The target was a bacterial DUF1330 domain-containing protein.

Target sequence: MKVMMQVECRDWDHWKKAYDAHAPVRVGFQQDIFVGHEAENPNNVVLIVEIPSMEAMQEFMQRPDNAKAIADSGVNVESIKVTPLAD

Starting antibody Fv, numbered sequentially along each chain: VH: EVQLVQSGAEVKKPGSSVKVSCKASGYISNFSLIHWVRQAPGQGLEWIGYIAITFGFPKYAQKFQGRVTLTSDKSTSTAYMELSSLRSEDTAVYYCARNLWFSTSRIVWGQGTTVTVSS VL: DIQMTQSPSSLSASVGDRVTITCRASEHIDGALSWYQQKPGKVPKLLIYNADNLEEGVPSRFSGSGSGTDFTLTISSLQPEDVATYYCQHDYRSLWTFGQGTRLEIK

Predicted complex (target, then binder):
Amino acid sequence: MKVMMQVECRDWDHWKKAYDAHAPVRVGFQQDIFVGHEAENPNNVVLIVEIPSMEAMQEFMQRPDNAKAIADSGVNVESIKVTPLAD
Amino acid sequence: EVQLVQSGAEVKKPGSSVKVSCKASGYISNFSLIHWVRQAPGQGLEWIGYIAITFGFPKYAQKFQGRVTLTSDKSTSTAYMELSSLRSEDTAVYYCARNLWFSTSRIVWGQGTTVTVSS
Amino acid sequence: DIQMTQSPSSLSASVGDRVTITCRASEHIDGALSWYQQKPGKVPKLLIYNADNLEEGVPSRFSGSGSGTDFTLTISSLQPEDVATYYCQHDYRSLWTFGQGTRLEIK
Repeated sequence: MKVMMQVECRDWDHWKKAYDAHAPVRVGFQQDIFVGHEAENPNNVVLIVEIPSMEAMQEFMQRPDNAKAIADSGVNVESIKVTPLAD
Repeated sequence: EVQLVQSGAEVKKPGSSVKVSCKASGYISNFSLIHWVRQAPGQGLEWIGYIAITFGFPKYAQKFQGRVTLTSDKSTSTAYMELSSLRSEDTAVYYCARNLWFSTSRIVWGQGTTVTVSS
Repeated sequence: DIQMTQSPSSLSASVGDRVTITCRASEHIDGALSWYQQKPGKVPKLLIYNADNLEEGVPSRFSGSGSGTDFTLTISSLQPEDVATYYCQHDYRSLWTFGQGTRLEIK
């Protein structure tokens, strides 16, 4: 299923570097369709990704290594919004 | 700041069921979990399970699997715990608590709901 | 489910004493360990999260240590207001189990 993720970060370049470094952990769970930001607000990250299910996303996000990756990426964790998409 | 407000005290007979509500006020992240914990008089804390309030995915402690049902209503930011086939040993204070999927820092507790099961 | 065994179940100490409470997990939980203080009629209060992180507003006499399966809560100098029951709790993969509690009293 496709989902859109919206995330506020402190710095796009820092976030993107951390996101790319964490890519091996996402193999087999998530396929990136779009990874970018709002054109006029680079710290407002937008992801469109393919995942198996929302339950799978919940289980993935609860892996011990993801808490550290999120903290190191400079994300405002309370800003994270996930929206299921339909086509 | 998030606050959790629980429904009022309940007195129930053995064999019946009870449904306790936990309403979150203020902004709730999509990553919020509502945990349910109980404490019988003079006893320790016992985890029942959690639900992801926005997406409705529950997990249960093995002891409660099959007797408890956790649900949520994201439009009202409210979580519910229903416990069936009540026994006297289910007499306890039932708490809800909110954390994020990946952190217990800044955890918020509801005020607790007393459930008394007596014949 | 991961079991948490807390020791001792009760203890009595004098004001100013160093107090240590231990907690053992039945499985490796990394550092996913919290400590709570609960006074009669009150909701539990978080003291320590992620094994050794002090929660905002908690006195610095409280500290936590450990990783894997063995964890410790330390109160460096016991104060009268520290009379309470203390619980350890794992949150490994968002699943919870509490220890049975440790009742702390002043001599």

All structures and all effects on binding described here were computed rather than measured.

The first mutant, heavy-chain Tyr27 to Arg, was predicted to leave the stability of the complex about unchanged. This CDR-H1 tyrosine only grazed target Glu78, and the arginine found no steady partner despite the nearby negative charge. The starting design remained the current lead.

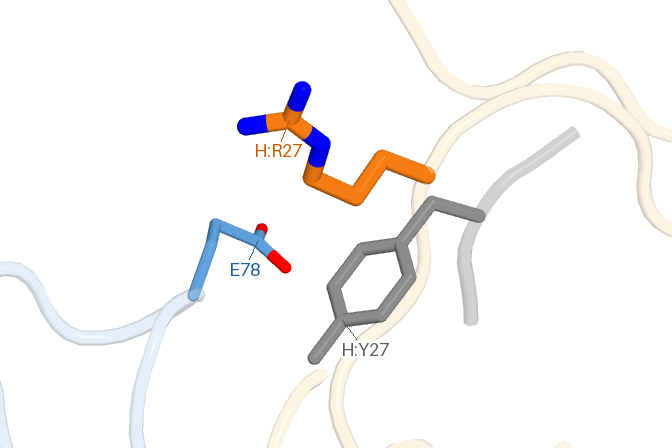
Heavy-chain Tyr27 to Arg near target Glu78, with the old side chain in gray, the new one in orange and target residues in blue. Here and below, any dashes link polar atoms that lie close in one sampled model; the discussion ignores those that don't recur across predictions.

Heavy-chain Ser29 to Arg together with heavy-chain Ala52 to Tyr was computed to be strongly unfavorable. Ser29 had rested against target Glu78, and Ala52, in CDR-H2, had lightly touched target Gln58. The mutant could not be placed reliably on the target. Crowding by either larger side chain was a possible cause, and both edits were dropped.

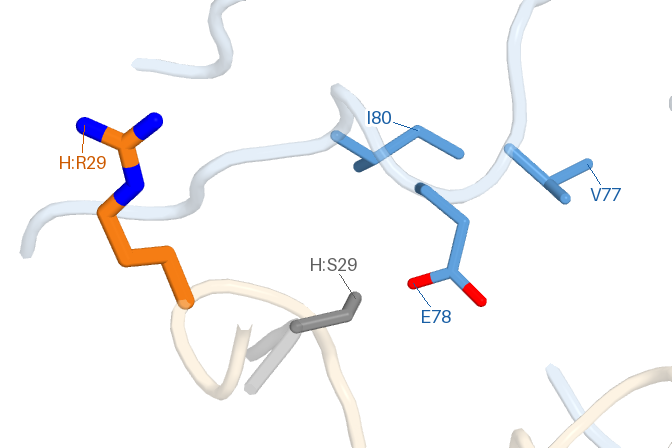
Heavy-chain Ser29 to Arg, laid onto the earlier pose, with target Val77, Glu78 and Ile80.

Light-chain Arg93 to Gly, in CDR-L3, was predicted to stabilize the complex. The arginine had brushed target Glu59, Gln62, Arg63 and Pro64, and glycine stayed near only Gln62 and Pro64. Removing a long cation beside target Arg63 may have eased crowding or repulsion. Heavy-chain Phe31 and Trp101 gained contacts with target Met57 and Ile80, respectively, although the salt bridge from heavy-chain Arg98 to target Glu78 was lost. This mutant became the current lead.

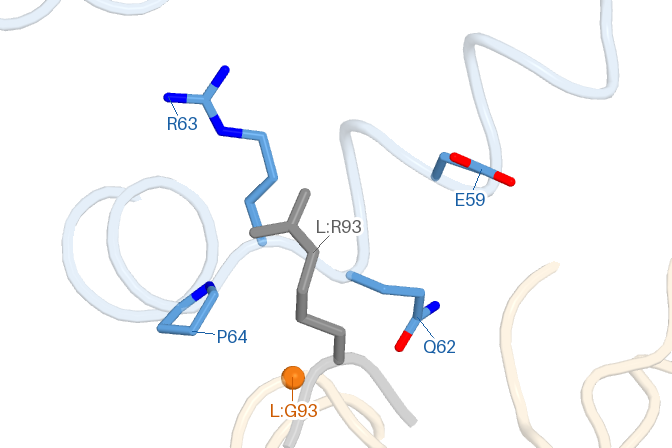
Light-chain Arg93 to Gly with target Glu59, Gln62, Arg63 and Pro64.

Light-chain Ala32 to Glu, in CDR-L1, was computed to be unfavorable and was not kept. Alanine had made no steady contact, and glutamate just reached target Pro64. Target Gln62 lost its hydrogen bond to light-chain Ser94 and gained one to heavy-chain Tyr50. These small shifts did not clearly explain the result.

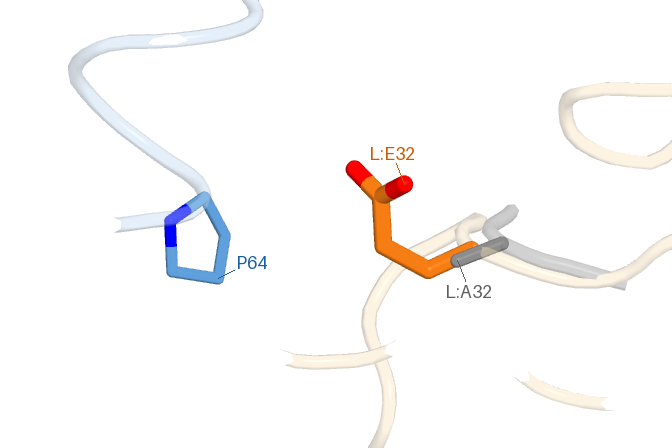
Light-chain Ala32 to Glu with target Pro64.

Combining heavy-chain Leu33 to Lys with light-chain Tyr92 to Lys was predicted to destabilize the complex severely. Leu33 had sat at the edge of target Gln62, while Tyr92 had lain against target Pro64. No dependable binding mode emerged, and the pair was discarded. Either lysine may have been costly to bury where an uncharged residue had been.

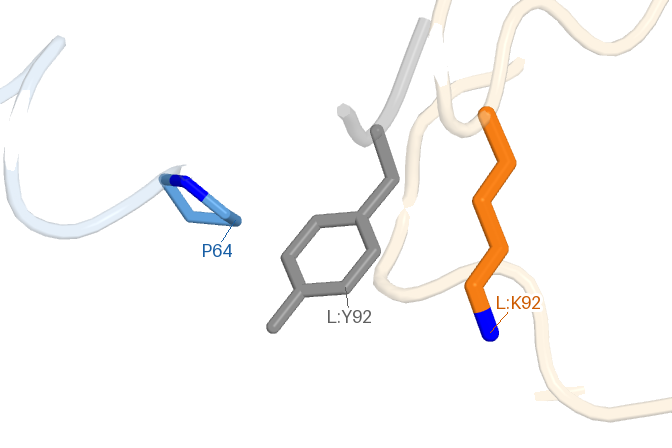
Light-chain Tyr92 to Lys with target Pro64.

On its own, light-chain Tyr92 to Ile was computed to be unfavorable. Isoleucine lost the contact with target Pro64, and new hydrogen bonds from heavy-chain Ser29 and Tyr50 evidently did not compensate. Aromatic faces pack well against proline rings, which suggested that this site needed the shape and reach of tyrosine as well as nonpolar surface. Tyr92 was retained.

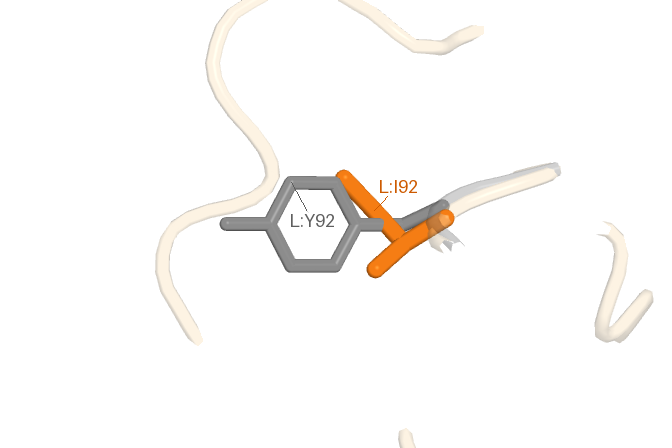
Light-chain Tyr92 to Ile, with the old binder laid onto the new pose and no target residue close enough to be drawn.

For heavy-chain Phe31 to Leu, in CDR-H1, the predicted effect was stabilizing. Phenylalanine had contacted target Met57, Gln58, Met61 and Val82, whereas leucine settled against Met61, Ile80 and Val82. The smaller side chain may have fitted better in this hydrophobic patch between helix and strand. Heavy-chain Ser29 gained a hydrogen bond to the target Ile80 backbone and heavy-chain Phe55 reached target Pro84, while heavy-chain Lys59 lost its salt bridge to target Glu59. The edit was carried forward.

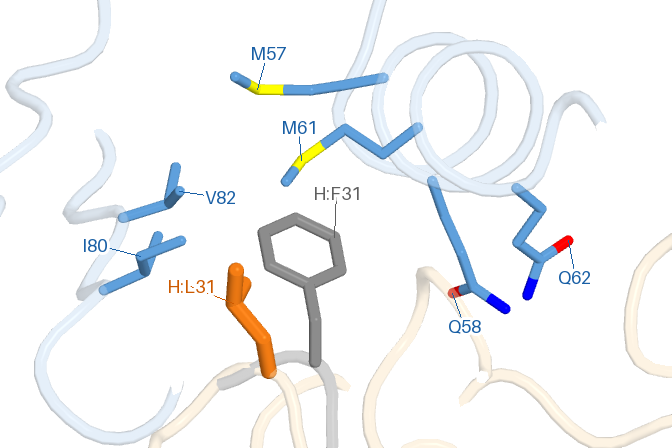
Heavy-chain Phe31 to Leu with target Met57, Gln58, Met61, Gln62, Ile80 and Val82.

Reverting heavy-chain Leu31 to Phe while changing heavy-chain Arg98 to Tyr was computed to be unfavorable. Phenylalanine touched the same target residues as leucine had. In CDR-H3, Arg98 had regained its salt bridge to target Glu78 in the current lead, and tyrosine offered no replacement. The lost charge pair may have mattered, but phenylalanine had already fared worse than leucine alone. Neither edit was kept.

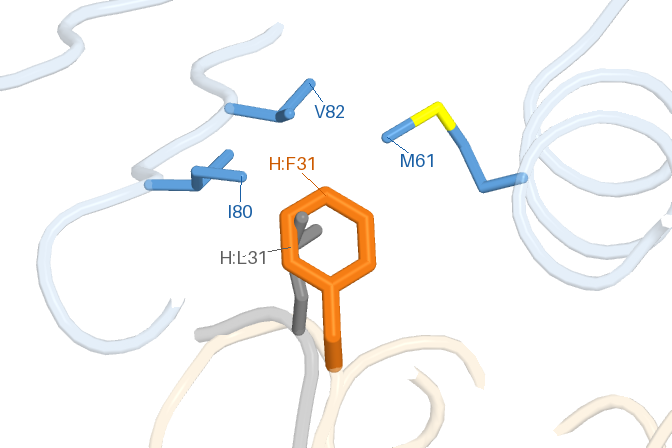
Heavy-chain Leu31 to Phe with target Met61, Ile80 and Val82.

Heavy-chain Tyr27 to Ser was computed to be essentially neutral and was not adopted. Only glancing contacts with target Glu78 and Ser79 disappeared. Together with the arginine result, this suggested that position 27 contributed little.

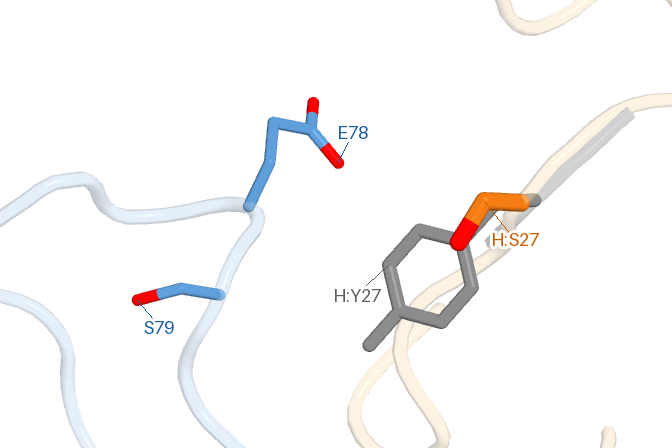
Heavy-chain Tyr27 to Ser with target Glu78 and Ser79.

Little net change in stability was predicted for heavy-chain Leu33 to Phe with heavy-chain Phe57 to Gln. Phe33 packed against target Gln58, which leucine had only skimmed, but Gln57 gave up the CDR-H2 contacts with target Met54 and Glu55. Heavy-chain Leu31 also lost contact with target Met61 and Ile80. Gains and losses may have cancelled, and the current lead stood.

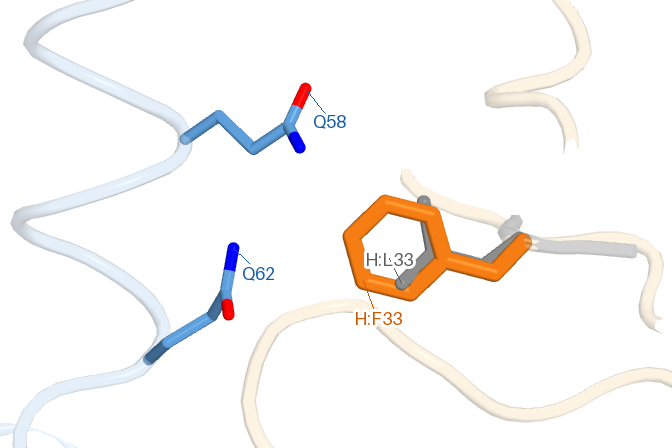
Heavy-chain Leu33 to Phe with target Gln58 and Gln62.

The mutant carrying heavy-chain Tyr27 to Asn and heavy-chain Ser29 to Tyr was predicted to destabilize the complex and was set aside. Asn27 made no steady contact. Tyr29 packed against and hydrogen-bonded to target Glu78 but lacked the serine's bond to the target Ile80 backbone. Heavy-chain Arg106 also gained a salt bridge to Glu78, so added contacts did not ensure improvement. Given the tolerance of position 27, bulk at 29 was the likelier cause, though it was not tested alone.

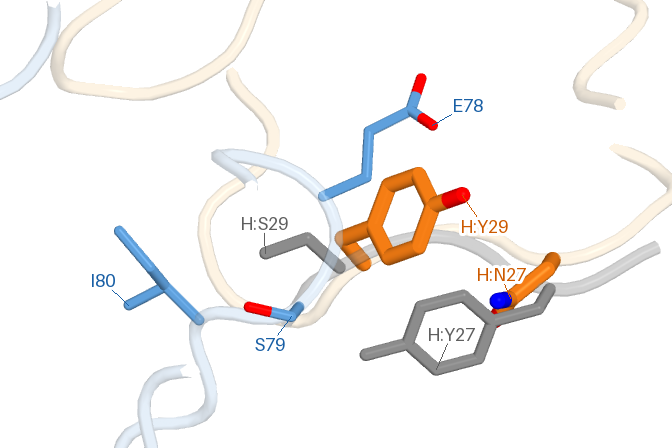
Heavy-chain Ser29 to Tyr and Tyr27 to Asn with target Glu78, Ser79 and Ile80.

Heavy-chain Phe102 to Met, in CDR-H3, was computed to be unfavorable. The ring had contacted target Met61, Ile70, Val77 and Ile80. Methionine kept the first two and added Ala67, but lost Val77 and Ile80. A broad, rigid ring probably spanned this hydrophobic surface better than a thin, flexible chain, and Phe102 stayed.

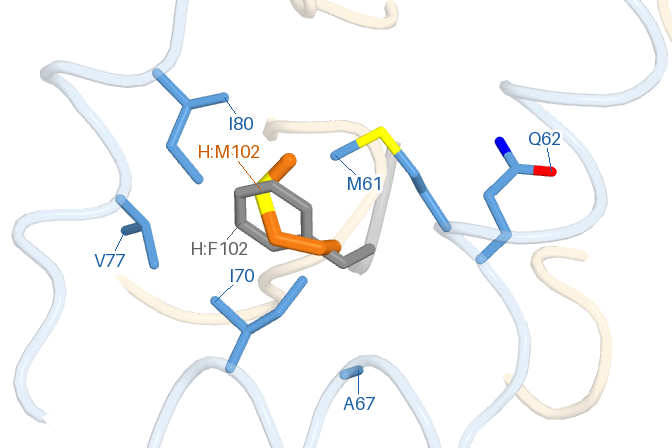
Heavy-chain Phe102 to Met with target Met61, Gln62, Ala67, Ile70, Val77 and Ile80.

When heavy-chain Tyr50 to Ile was paired with heavy-chain Trp101 to Ser, a large destabilization was predicted. Tyr50 had hydrogen-bonded to target Gln58, which an isoleucine side chain cannot do, and Trp101 had covered target Met57, Gln58 and Met61. The mutant's position on the target was uncertain, and the loss could not be assigned to either edit. Both were rejected.

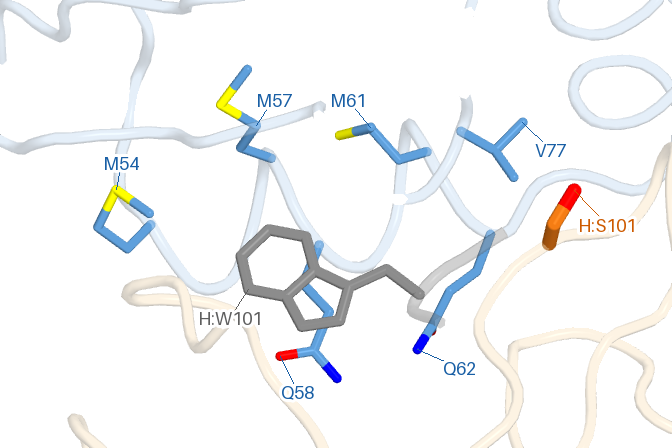
Heavy-chain Trp101 to Ser, laid onto the earlier pose, with target Met54, Met57, Gln58, Met61, Gln62 and Val77.

Light-chain Ala32 to Glu combined with light-chain Gly93 to Ala was computed to be favorable, giving a new current lead. Glu32 now packed against target Pro64, Ala93 lightly touched target Gln62 and Pro64, and heavy-chain Tyr50 gained a hydrogen bond to Gln62. Because Glu32 had been unfavorable in an earlier background, its effect may have depended on its neighbors. Alanine could have stiffened CDR-L3, but its contribution was not isolated.

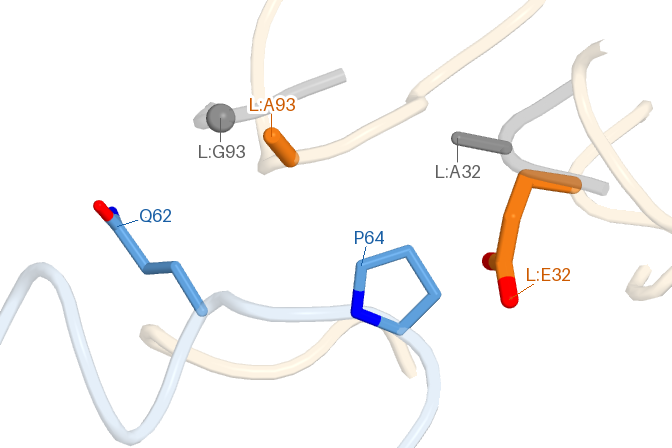
Light-chain Gly93 to Ala and Ala32 to Glu with target Gln62 and Pro64.

Heavy-chain Ile28 to Thr with heavy-chain Ala52 to Ser was predicted to stabilize the complex, and both edits entered the current lead. Isoleucine had lacked a steady partner, whereas threonine hydrogen-bonded to the target Glu78 backbone. Neighboring Ser29 gained a backbone-to-backbone bond with the same residue. Ser52, like alanine, only grazed target Gln58. Firmer anchoring of CDR-H1 was a plausible explanation, although neither edit was examined separately.

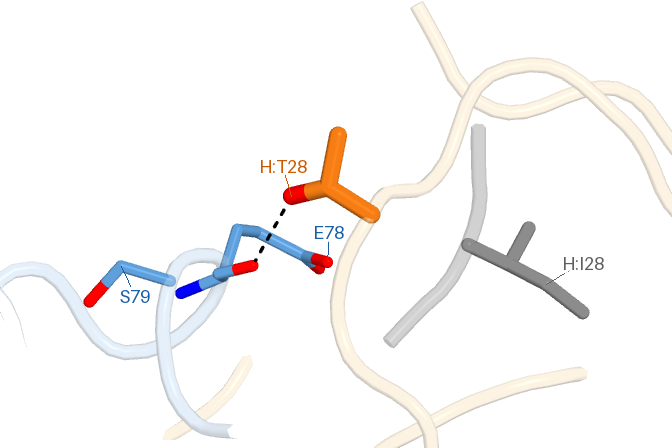
Heavy-chain Ile28 to Thr with target Glu78 and Ser79.

Heavy-chain Trp101 to Gly with light-chain Asp30 to Asn was computed to be about neutral and was not taken forward. Glycine gave up the packing against target Met57, Gln58 and Met61 and only brushed Gln62, while Asn30 lost a faint contact with target Pro64. Heavy-chain Phe55 and Phe57 picked up Met57 and Gln58, respectively, perhaps compensating. Loss of the tryptophan alone therefore seemed unlikely to explain the earlier result with Ile50 and Ser101.

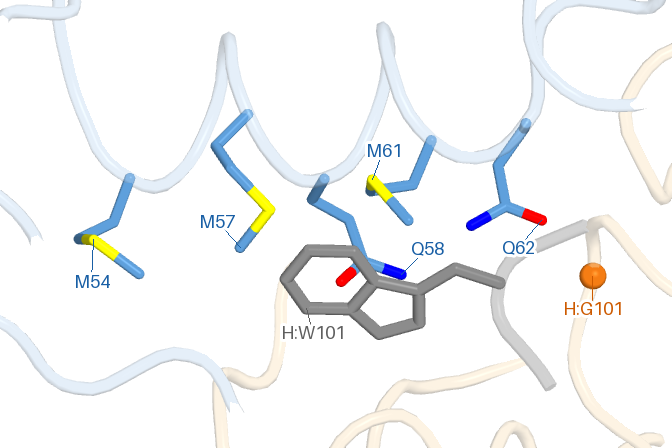
Heavy-chain Trp101 to Gly with target Met54, Met57, Gln58, Met61 and Gln62.

The best design carried heavy-chain Thr28, Leu31 and Ser52 and light-chain Glu32 and Ala93. It was predicted to bind far better than the starting design, with a confidently modelled interface.

Final sequence: VH: EVQLVQSGAEVKKPGSSVKVSCKASGYTSNLSLIHWVRQAPGQGLEWIGYISITFGFPKYAQKFQGRVTLTSDKSTSTAYMELSSLRSEDTAVYYCARNLWFSTSRIVWGQGTTVTVSS VL: DIQMTQSPSSLSASVGDRVTITCRASEHIDGELSWYQQKPGKVPKLLIYNADNLEEGVPSRFSGSGSGTDFTLTISSLQPEDVATYYCQHDYASLWTFGQGTRLEIK

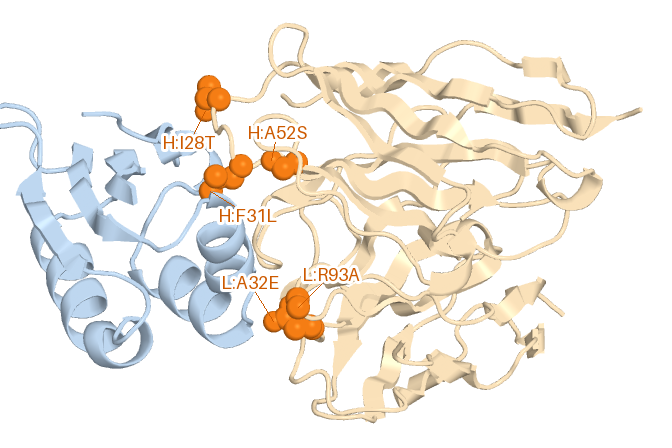
The final complex, with the target in pale blue, the binder in pale orange and side chains differing from the start as orange spheres.

Overall, the predictions favored well-fitted hydrophobic side chains over target Met61, Ile70, Val77, Ile80 and Val82, with leucine at heavy-chain 31 and phenylalanine at heavy-chain 102. They favored small hydroxyl residues at heavy-chain 28 and 29, bonding to the backbone of target Glu78 and Ile80. Around target Pro64, they preferred tyrosine at light-chain 92 and a small residue at light-chain 93, with glutamate at light-chain 32 favored only in the design that also carried Ala93.

The best design also kept hydrogen bonds from heavy-chain Tyr50 and light-chain Ser94 to target Gln62, and salt bridges from heavy-chain Lys59 and Arg98 to target Glu59 and Glu78, though none was tested alone. Heavy-chain 27 tolerated varied residues, and heavy-chain Phe57 and Trp101 could each be replaced within a paired edit. The predictions argued against losing the rings at heavy-chain 102 or light-chain 92 and against arginine at light-chain 93. On the weaker evidence of paired edits, they also disfavored bulk at heavy-chain 29 or 52, lysine at heavy-chain 33 or light-chain 92, and removal of heavy-chain Tyr50.